Fitting a nanobody to a YdhG-like domain

A protein surface that mixes acidic and hydrophobic side chains poses a chemical problem: covering the nonpolar groups is favorable, but taking water away from the neighboring carboxylates is costly. The site here, formed by helices and loops of a YdhG-like domain-containing protein from the Terrabacteria group, was such a surface.

Target sequence: MHVFEEYISKIGNPELKQRTQDILQWVEDTFPQLEPRIAWNQPMFTDHGTFIIGFSVAKHHISVAPEAKGINQFSADIVQAGYDHGKNLFRMKESLPVDYPLLKKIIEFNIEDKADCSTFWRK

Starting nanobody: QVQLVESGGGMVQPGGSLRLSCAASGFAFSYYHMSWVRRAPGKGPEWVSVIYAFSGRKSYADSVEGRFTISRDNAKNTLYLQMNSLKPEDTALYYCARGAGRTRLEGLYWGQGTQVTVSS

In silico complex, binder last:
Amino acid sequence: MHVFEEYISKIGNPELKQRTQDILQWVEDTFPQLEPRIAWNQPMFTDHGTFIIGFSVAKHHISVAPEAKGINQFSADIVQAGYDHGKNLFRMKESLPVDYPLLKKIIEFNIEDKADCSTFWRK
Amino acid sequence: QVQLVESGGGMVQPGGSLRLSCAASGFAFSYYHMSWVRRAPGKGPEWVSVIYAFSGRKSYADSVEGRFTISRDNAKNTLYLQMNSLKPEDTALYYCARGAGRTRLEGLYWGQGTQVTVSS
Repeated sequence: MHVFEEYISKIGNPELKQRTQDILQWVEDTFPQLEPRIAWNQPMFTDHGTFIIGFSVAKHHISVAPEAKGINQFSADIVQAGYDHGKNLFRMKESLPVDYPLLKKIIEFNIEDKADCSTFWRK
Repeated sequence: QVQLVESGGGMVQPGGSLRLSCAASGFAFSYYHMSWVRRAPGKGPEWVSVIYAFSGRKSYADSVEGRFTISRDNAKNTLYLQMNSLKPEDTALYYCARGAGRTRLEGLYWGQGTQVTVSS
């Protein structure tokens, strides 16, 4: 959790600050094999050197970045949770609950799909 | 601290069966993909099979598909390989490994291995 402390301290919106801390801690607790890190000023998690999932905080939402393949695999679930998405990310508005079962599915999918990936990003 | 201890190897005639076990300790076993890798005499290592951590999906090298079955018991921190219809070319030192390793063996953590010998 300490690697994210500075990033979290800079979040102005108190609700999103607490929510971001809760999400990042939940990932560490649920997936202890993942390595937490900051890259490009964003909190993220890697597995054996490959990107699994990243987060960024805006004024009124948290963006989740699971790569385009993760978006495509779970696009129906993302829409059902009420979240907007683009090609490479989806947004969890502060007015909506965090869908932890969805986050779990996405992370598990990426861990398995990228089990033999030797590059940071998918090719 | 991480330990993988293989057992169940031995000598068997062609067409026979063996069941390998791998006792794991020192890590959260259920969170990791687990693999079997083998090394035949005079050859480099060959990936044999993987079982994925969360889905439980299995994958096999073409040379063993239909004959070998990988399984795991997360409550016992144990990985298994059921080997049926064994052939002389299956003779090898079989290693339990932590990680997938299907295309790259470099990131795997290996056990000490158990010898399987198939001969008439």

All structures and binding outcomes were computed predictions rather than measurements. Numbering is sequential along each chain, not by an antibody scheme, and residues belong to the nanobody unless marked as the target's.

In the starting model, Tyr31 and Tyr32 of CDR1, the first binding loop, lay against target Gln33. Phe54 of CDR2 covered target Phe31, Glu108 and Ile111, while His33, Tyr52, Ser55 and Arg57 surrounded target Glu112. CDR3 ran along target Ala115, Asp116 and Ser118. Each variant was made from the current lead, initially this design, and its mutations were carried forward only where stated.

Variant 1. The predicted affinity of p.Tyr52Gly/p.Thr103Ser/p.Arg104Ser came out far behind that of the current lead. Tyr52 had rested on target Glu112 and Arg104 on target Ser118, while Thr103 grazed target Asp116. With all three shortened, no reliable binding mode emerged, and no single mutation could be blamed.

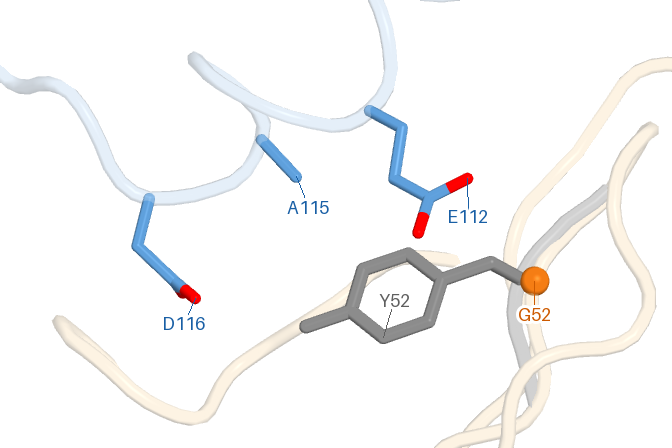
p.Tyr52Gly laid onto the earlier pose, with the old side chain gray, the new residue orange, and target Glu112, Ala115 and Asp116 blue. Here and below, any dashes link polar atoms that lie close in one sampled model; the text follows the consensus of the predictions, so the two can differ.

Variant 2. Swapping in p.Ala100Leu left a much weaker predicted binder. The alanine methyl in CDR3 had sat against target Ala115, whereas the leucine variant could not be placed with confidence. The space was probably too tight for a larger side chain.

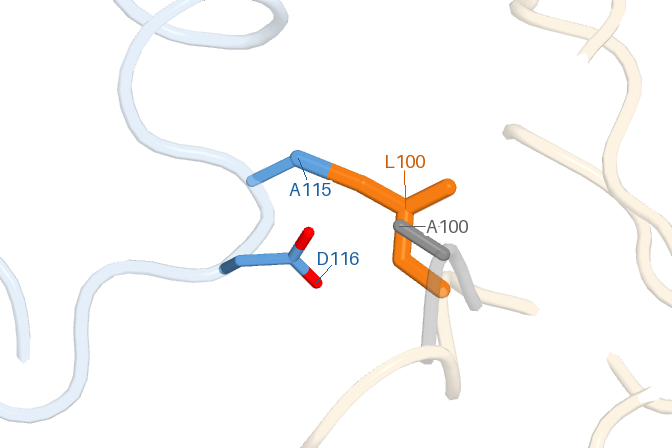
p.Ala100Leu beside target Ala115 and Asp116.

Variant 3. With p.Tyr31Trp, modelled engagement with the target faded sharply. Tyr31 had lain against target Pro32 and Gln33, its backbone hydrogen-bonding to the latter. The new complex was uncertain, perhaps because the broader indole fitted this target loop poorly.

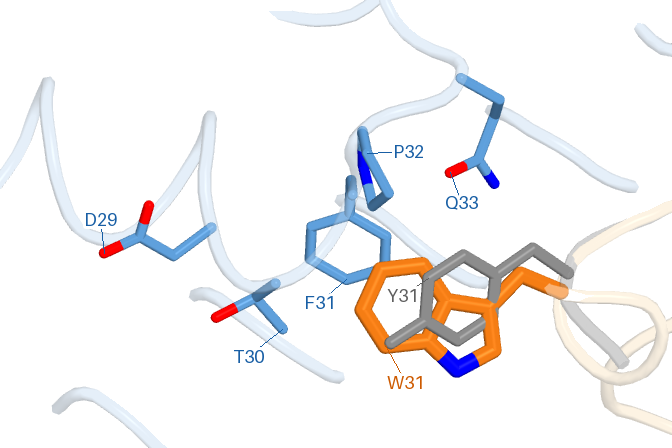
p.Tyr31Trp with target residues Asp29 through Gln33.

Variant 4. For p.His33Val, the computed consequence for complex formation was negligible. His33 had contacted target Glu112, whereas valine only brushed target Ala115. Arg57 lost its salt bridge to target Glu112, but Phe54 gained packing on that glutamate, and the Phe54 and Ser55 backbones hydrogen-bonded to it. These changes apparently offset each other.

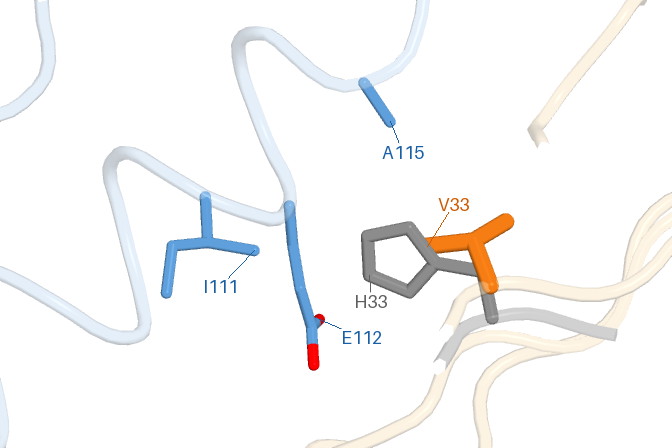
p.His33Val near target Ile111, Glu112 and Ala115.

Variant 5. The mutation p.Phe54Leu was expected to weaken binding. Leucine kept the contacts with target Glu108 and Ile111 but no longer reached target Phe31. Hydrophobicity alone seemed not to replace the reach and flat face of a ring.

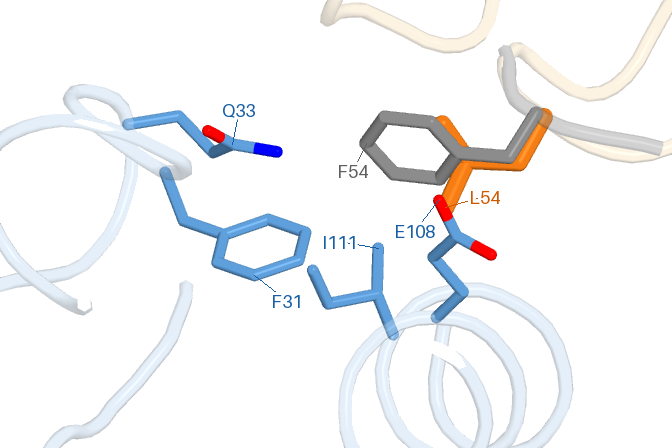
p.Phe54Leu among target Phe31, Gln33, Glu108 and Ile111.

Variant 6. In predicted affinity, p.His33Tyr/p.Arg57Tyr/p.Ala100Lys trailed the current lead badly. His33 and Arg57 had engaged target Glu112, and Ala100 target Ala115, but no trustworthy arrangement remained. Crowding or loss of the salt-bridging arginine could each have contributed.

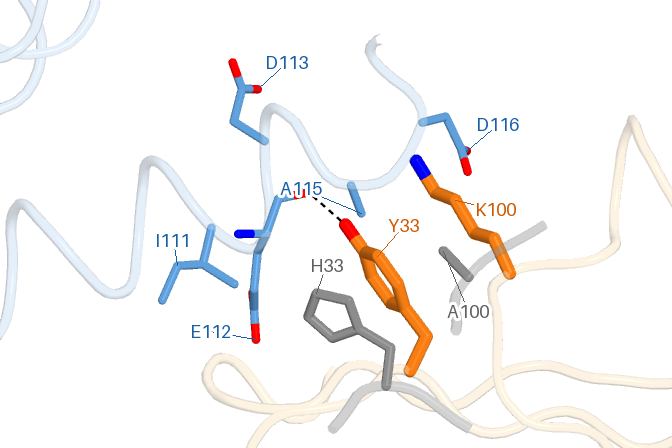
p.His33Tyr/p.Ala100Lys near target Ile111, Glu112, Ala115 and Asp116.

Variant 7. Introducing p.His33Phe/p.Phe54Arg/p.Arg104His made the nanobody a far weaker binder in the prediction. The original residues had touched target Glu112, the patch around target Ile111, and target Ser118, respectively, and the variant found no convincing position. A charge on that partly nonpolar patch may have been costly, but its effect was not isolated.

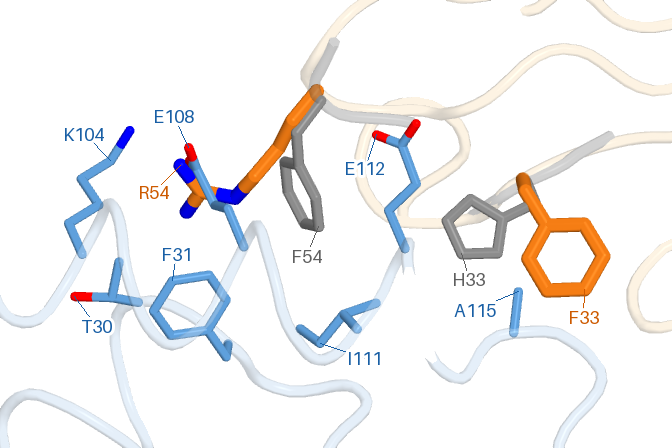
p.His33Phe/p.Phe54Arg laid onto the earlier pose, with target Phe31, Glu108, Ile111 and Glu112.

Variant 8. With p.His33Phe alone, predicted engagement fell steeply. Histidine's contact with target Glu112 gave way to an ill-defined complex, so this mutation could have sufficed to undo variant 7. Since valine had been tolerated, the larger ring was a likelier culprit than lost polarity.

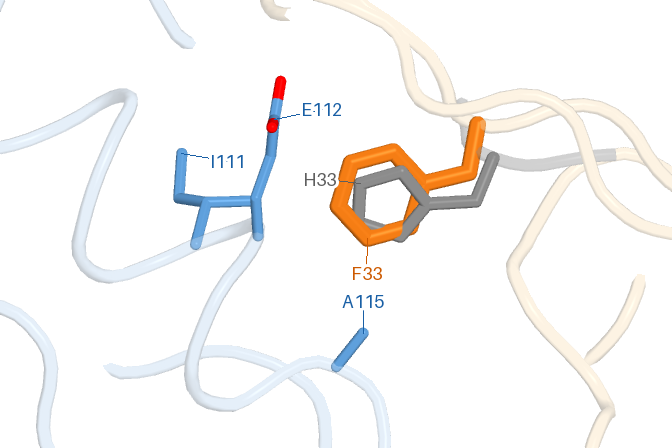
p.His33Phe beside target Ile111, Glu112 and Ala115.

Variant 9. The computed effect of p.Ala100Lys on complex formation was a large loss. No dependable model replaced alanine's fit against target Ala115. Despite the acidic target residues nearby, lysine fared as leucine had, again suggesting a size limit.

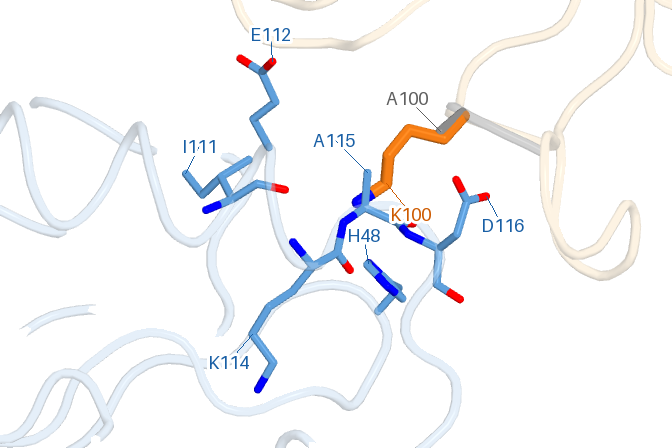
p.Ala100Lys laid onto the earlier pose, near target His48, Glu112, Ala115 and Asp116.

Variant 10. The mutation p.Ser55Trp was expected to improve binding, and this variant became the current lead. Serine had hydrogen-bonded to target Glu112; tryptophan bonded to it through the backbone and packed against both it and target Phe109. Covering that aromatic helix surface plausibly explained the gain. The interface also shifted: Tyr52 gained packing and a hydrogen bond with target Asp116 as Gly101 lost its bond there, and Tyr31 moved from target Pro32 to target Phe31, which Phe54 released.

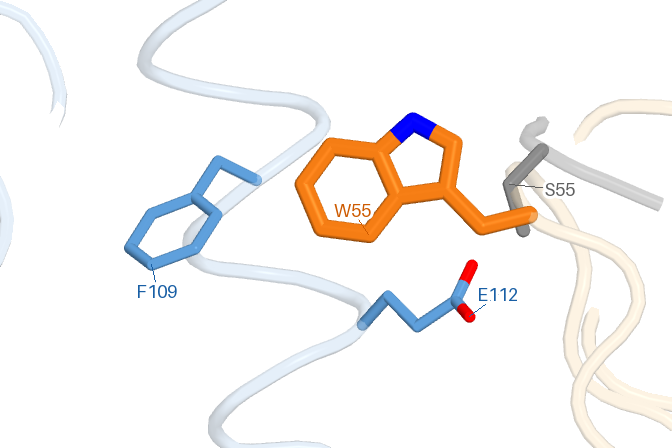
p.Ser55Trp with target Phe109 and Glu112.

Variant 11. The modelled affinity of p.Thr103Ser came out behind that of the current lead. Both residues hydrogen-bonded to the backbone of target Asp116, so the contacts did not explain why the missing methyl mattered.

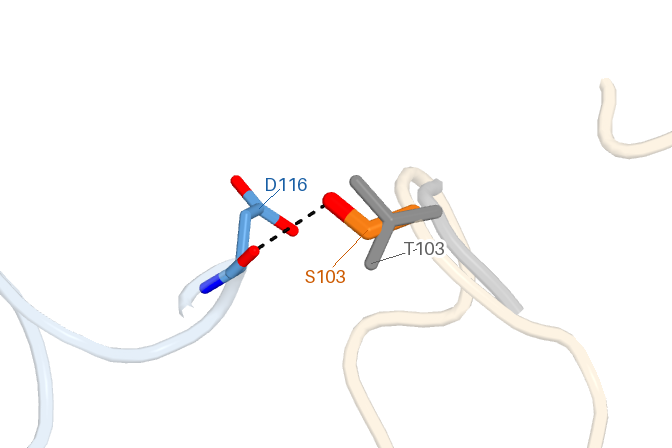
p.Thr103Ser beside target Asp116.

Variant 12. Swapping in p.Trp55Tyr gave a stronger predicted binder, and the mutation was kept. Tyrosine preserved the packing on target Phe109 and Glu112 and the backbone hydrogen bond to the latter. The smaller ring may have sat more comfortably on the helix, though the unchanged contacts offered no explanation.

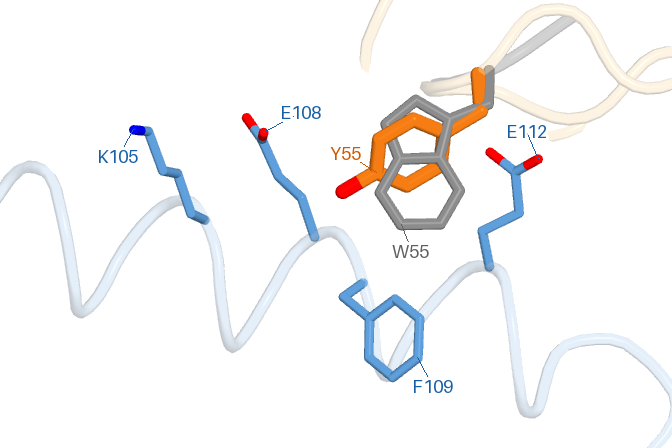
p.Trp55Tyr near target Lys105, Glu108, Phe109 and Glu112.

Variant 13. With p.Tyr52Thr/p.Phe54Tyr/p.Arg102Pro, predicted engagement intensified, and all three mutations were carried forward. Thr52 gave up tyrosine's contacts with target Ala115 and Asp116 but hydrogen-bonded to target Glu112, as the Ala53 backbone now did too. Tyr54 kept phenylalanine's contacts, reached target Phe31 and hydrogen-bonded to target Gln33, as suits a ring with a polar tip. Pro102 only skimmed target Asp116, where arginine had packed, and Tyr31 settled back against target Pro32 and Gln33. Richer hydrogen bonding from CDR2 was a plausible cause, but no mutation could be credited alone.

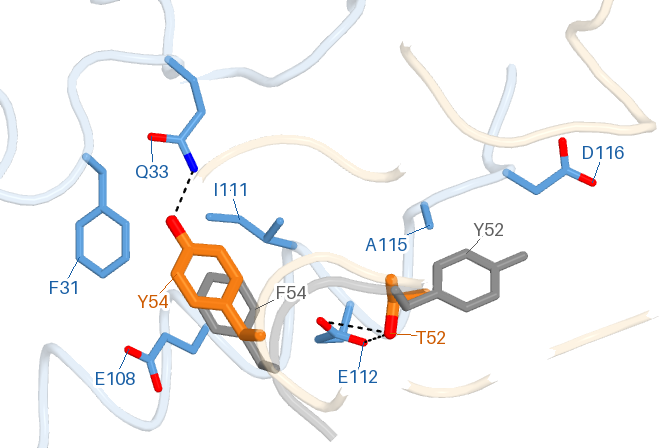
p.Tyr52Thr/p.Phe54Tyr with target Phe31, Gln33, Glu112 and Asp116.

Variant 14. For p.Tyr31Arg/p.Tyr54Phe/p.Tyr55Phe, the computed result was a severe loss in complex formation. The mutations removed the ring lying on target Pro32 and Gln33, the hydroxyl bonded to target Gln33, and the hydroxyl of the ring beside target Phe109. The new placement was unreliable. Phe54 had served in earlier leads, so suspicion leaned toward the other two changes.

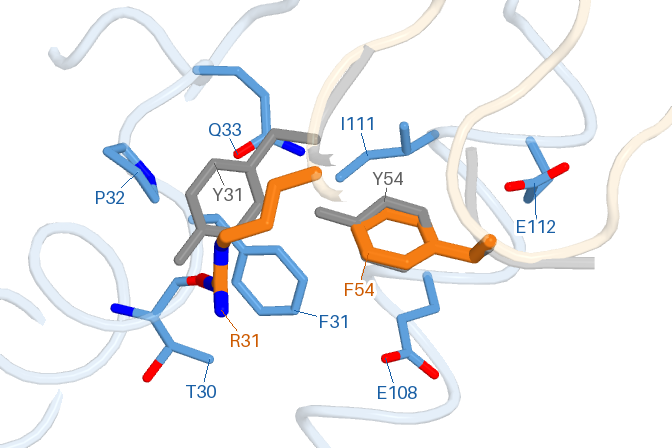
p.Tyr31Arg/p.Tyr54Phe near target Phe31, Pro32, Gln33 and Ile111.

Variant 15. The mutation p.Pro102Tyr was expected to weaken binding greatly. Tyrosine made fuller contact with target Asp116 than proline had, but Thr103 lost its hydrogen bonds to that residue and Arg104 left target His48. The ring apparently gained its own contact by displacing its CDR3 neighbors.

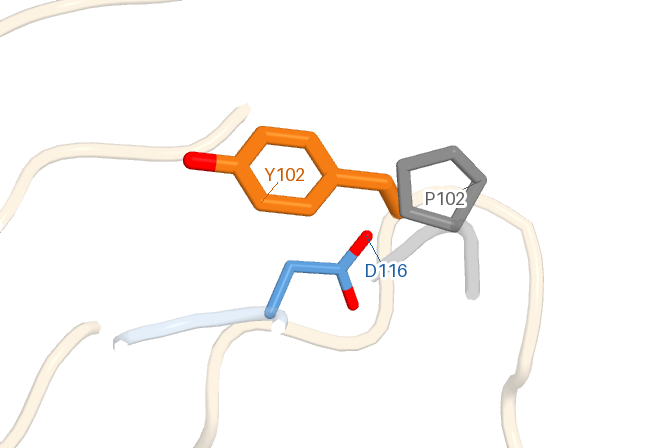
p.Pro102Tyr beside target Asp116.

Variant 16. The predicted affinity of p.Arg104Gly fell far short of the current lead's. Arginine had lain against target His48 and Asp116, with a backbone hydrogen bond to the latter. Glycine made no lasting contact, and Tyr31 lost its packing on target Gln33. Lost surface and a more flexible CDR3 may both have contributed.

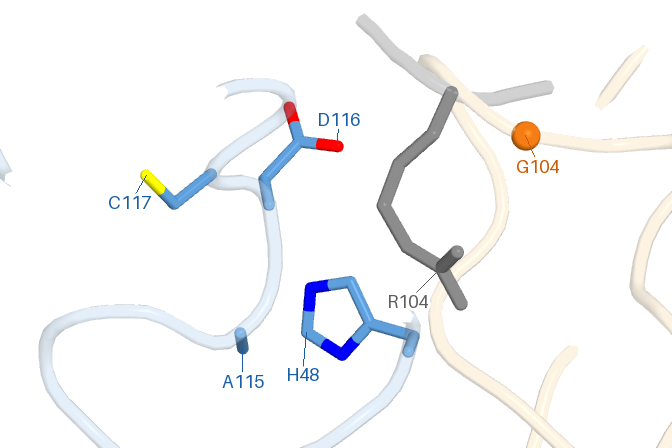
p.Arg104Gly near target His48, Ala115, Asp116 and Cys117.

Variant 17. Introducing p.Tyr54Glu left a far weaker binder by prediction. Tyrosine had bridged target Phe31 and Gln33 to the helix bearing target Glu108, Ile111 and Glu112, whereas glutamate yielded no credible complex. Besides removing the ring, it probably brought repulsion from the target's carboxylates.

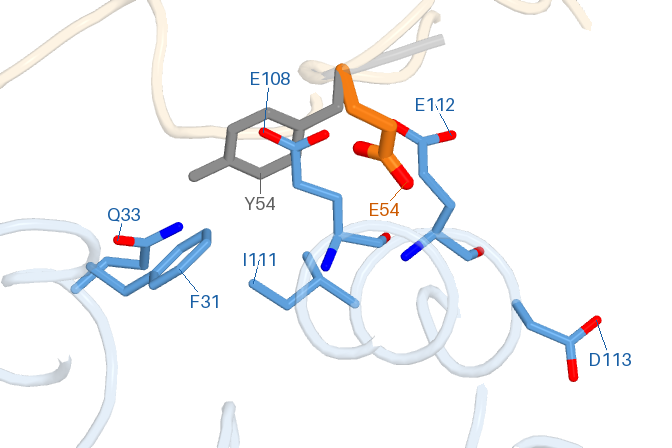
p.Tyr54Glu laid onto the earlier pose, among target Phe31, Gln33, Glu108, Ile111 and Glu112.

The best design overall was variant 13, which differed from the start by p.Tyr52Thr/p.Phe54Tyr/p.Ser55Tyr/p.Arg102Pro. Its predicted binding was far better than the starting nanobody's, and its interface was modelled with confidence.

Final nanobody: QVQLVESGGGMVQPGGSLRLSCAASGFAFSYYHMSWVRRAPGKGPEWVSVITAYYGRKSYADSVEGRFTISRDNAKNTLYLQMNSLKPEDTALYYCARGAGPTRLEGLYWGQGTQVTVSS

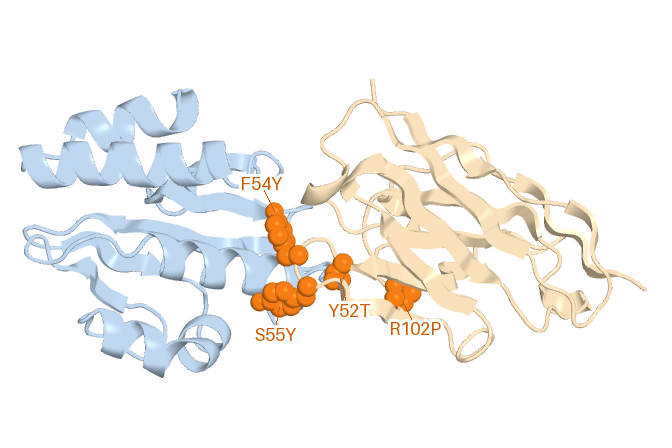
The final complex, with the target pale blue, the nanobody pale orange, and side chains that differ from the start as orange spheres.

For this target, the predictions favored aromatic rings at nanobody positions 54 and 55, with tyrosine in the best design at both: one spanning target Phe31 and Ile111 while bonding to target Gln33, the other covering target Phe109. They favored surrounding target Glu112 with hydrogen bonds from Thr52 and the CDR2 backbone, while a salt bridge there appeared dispensable. On the flanks, they preferred Tyr31 against target Pro32 and Gln33, Thr103 bonded to target Asp116, and Arg104 reaching target His48.

The predictions also favored restraint, with alanine at nanobody position 100 and a modest side chain such as histidine or valine at 33. They argued against tryptophan at 31, phenylalanine at 33, leucine and especially glutamate at 54, long side chains at 100, tyrosine at 102, and trimming the side chains at 103 or 104.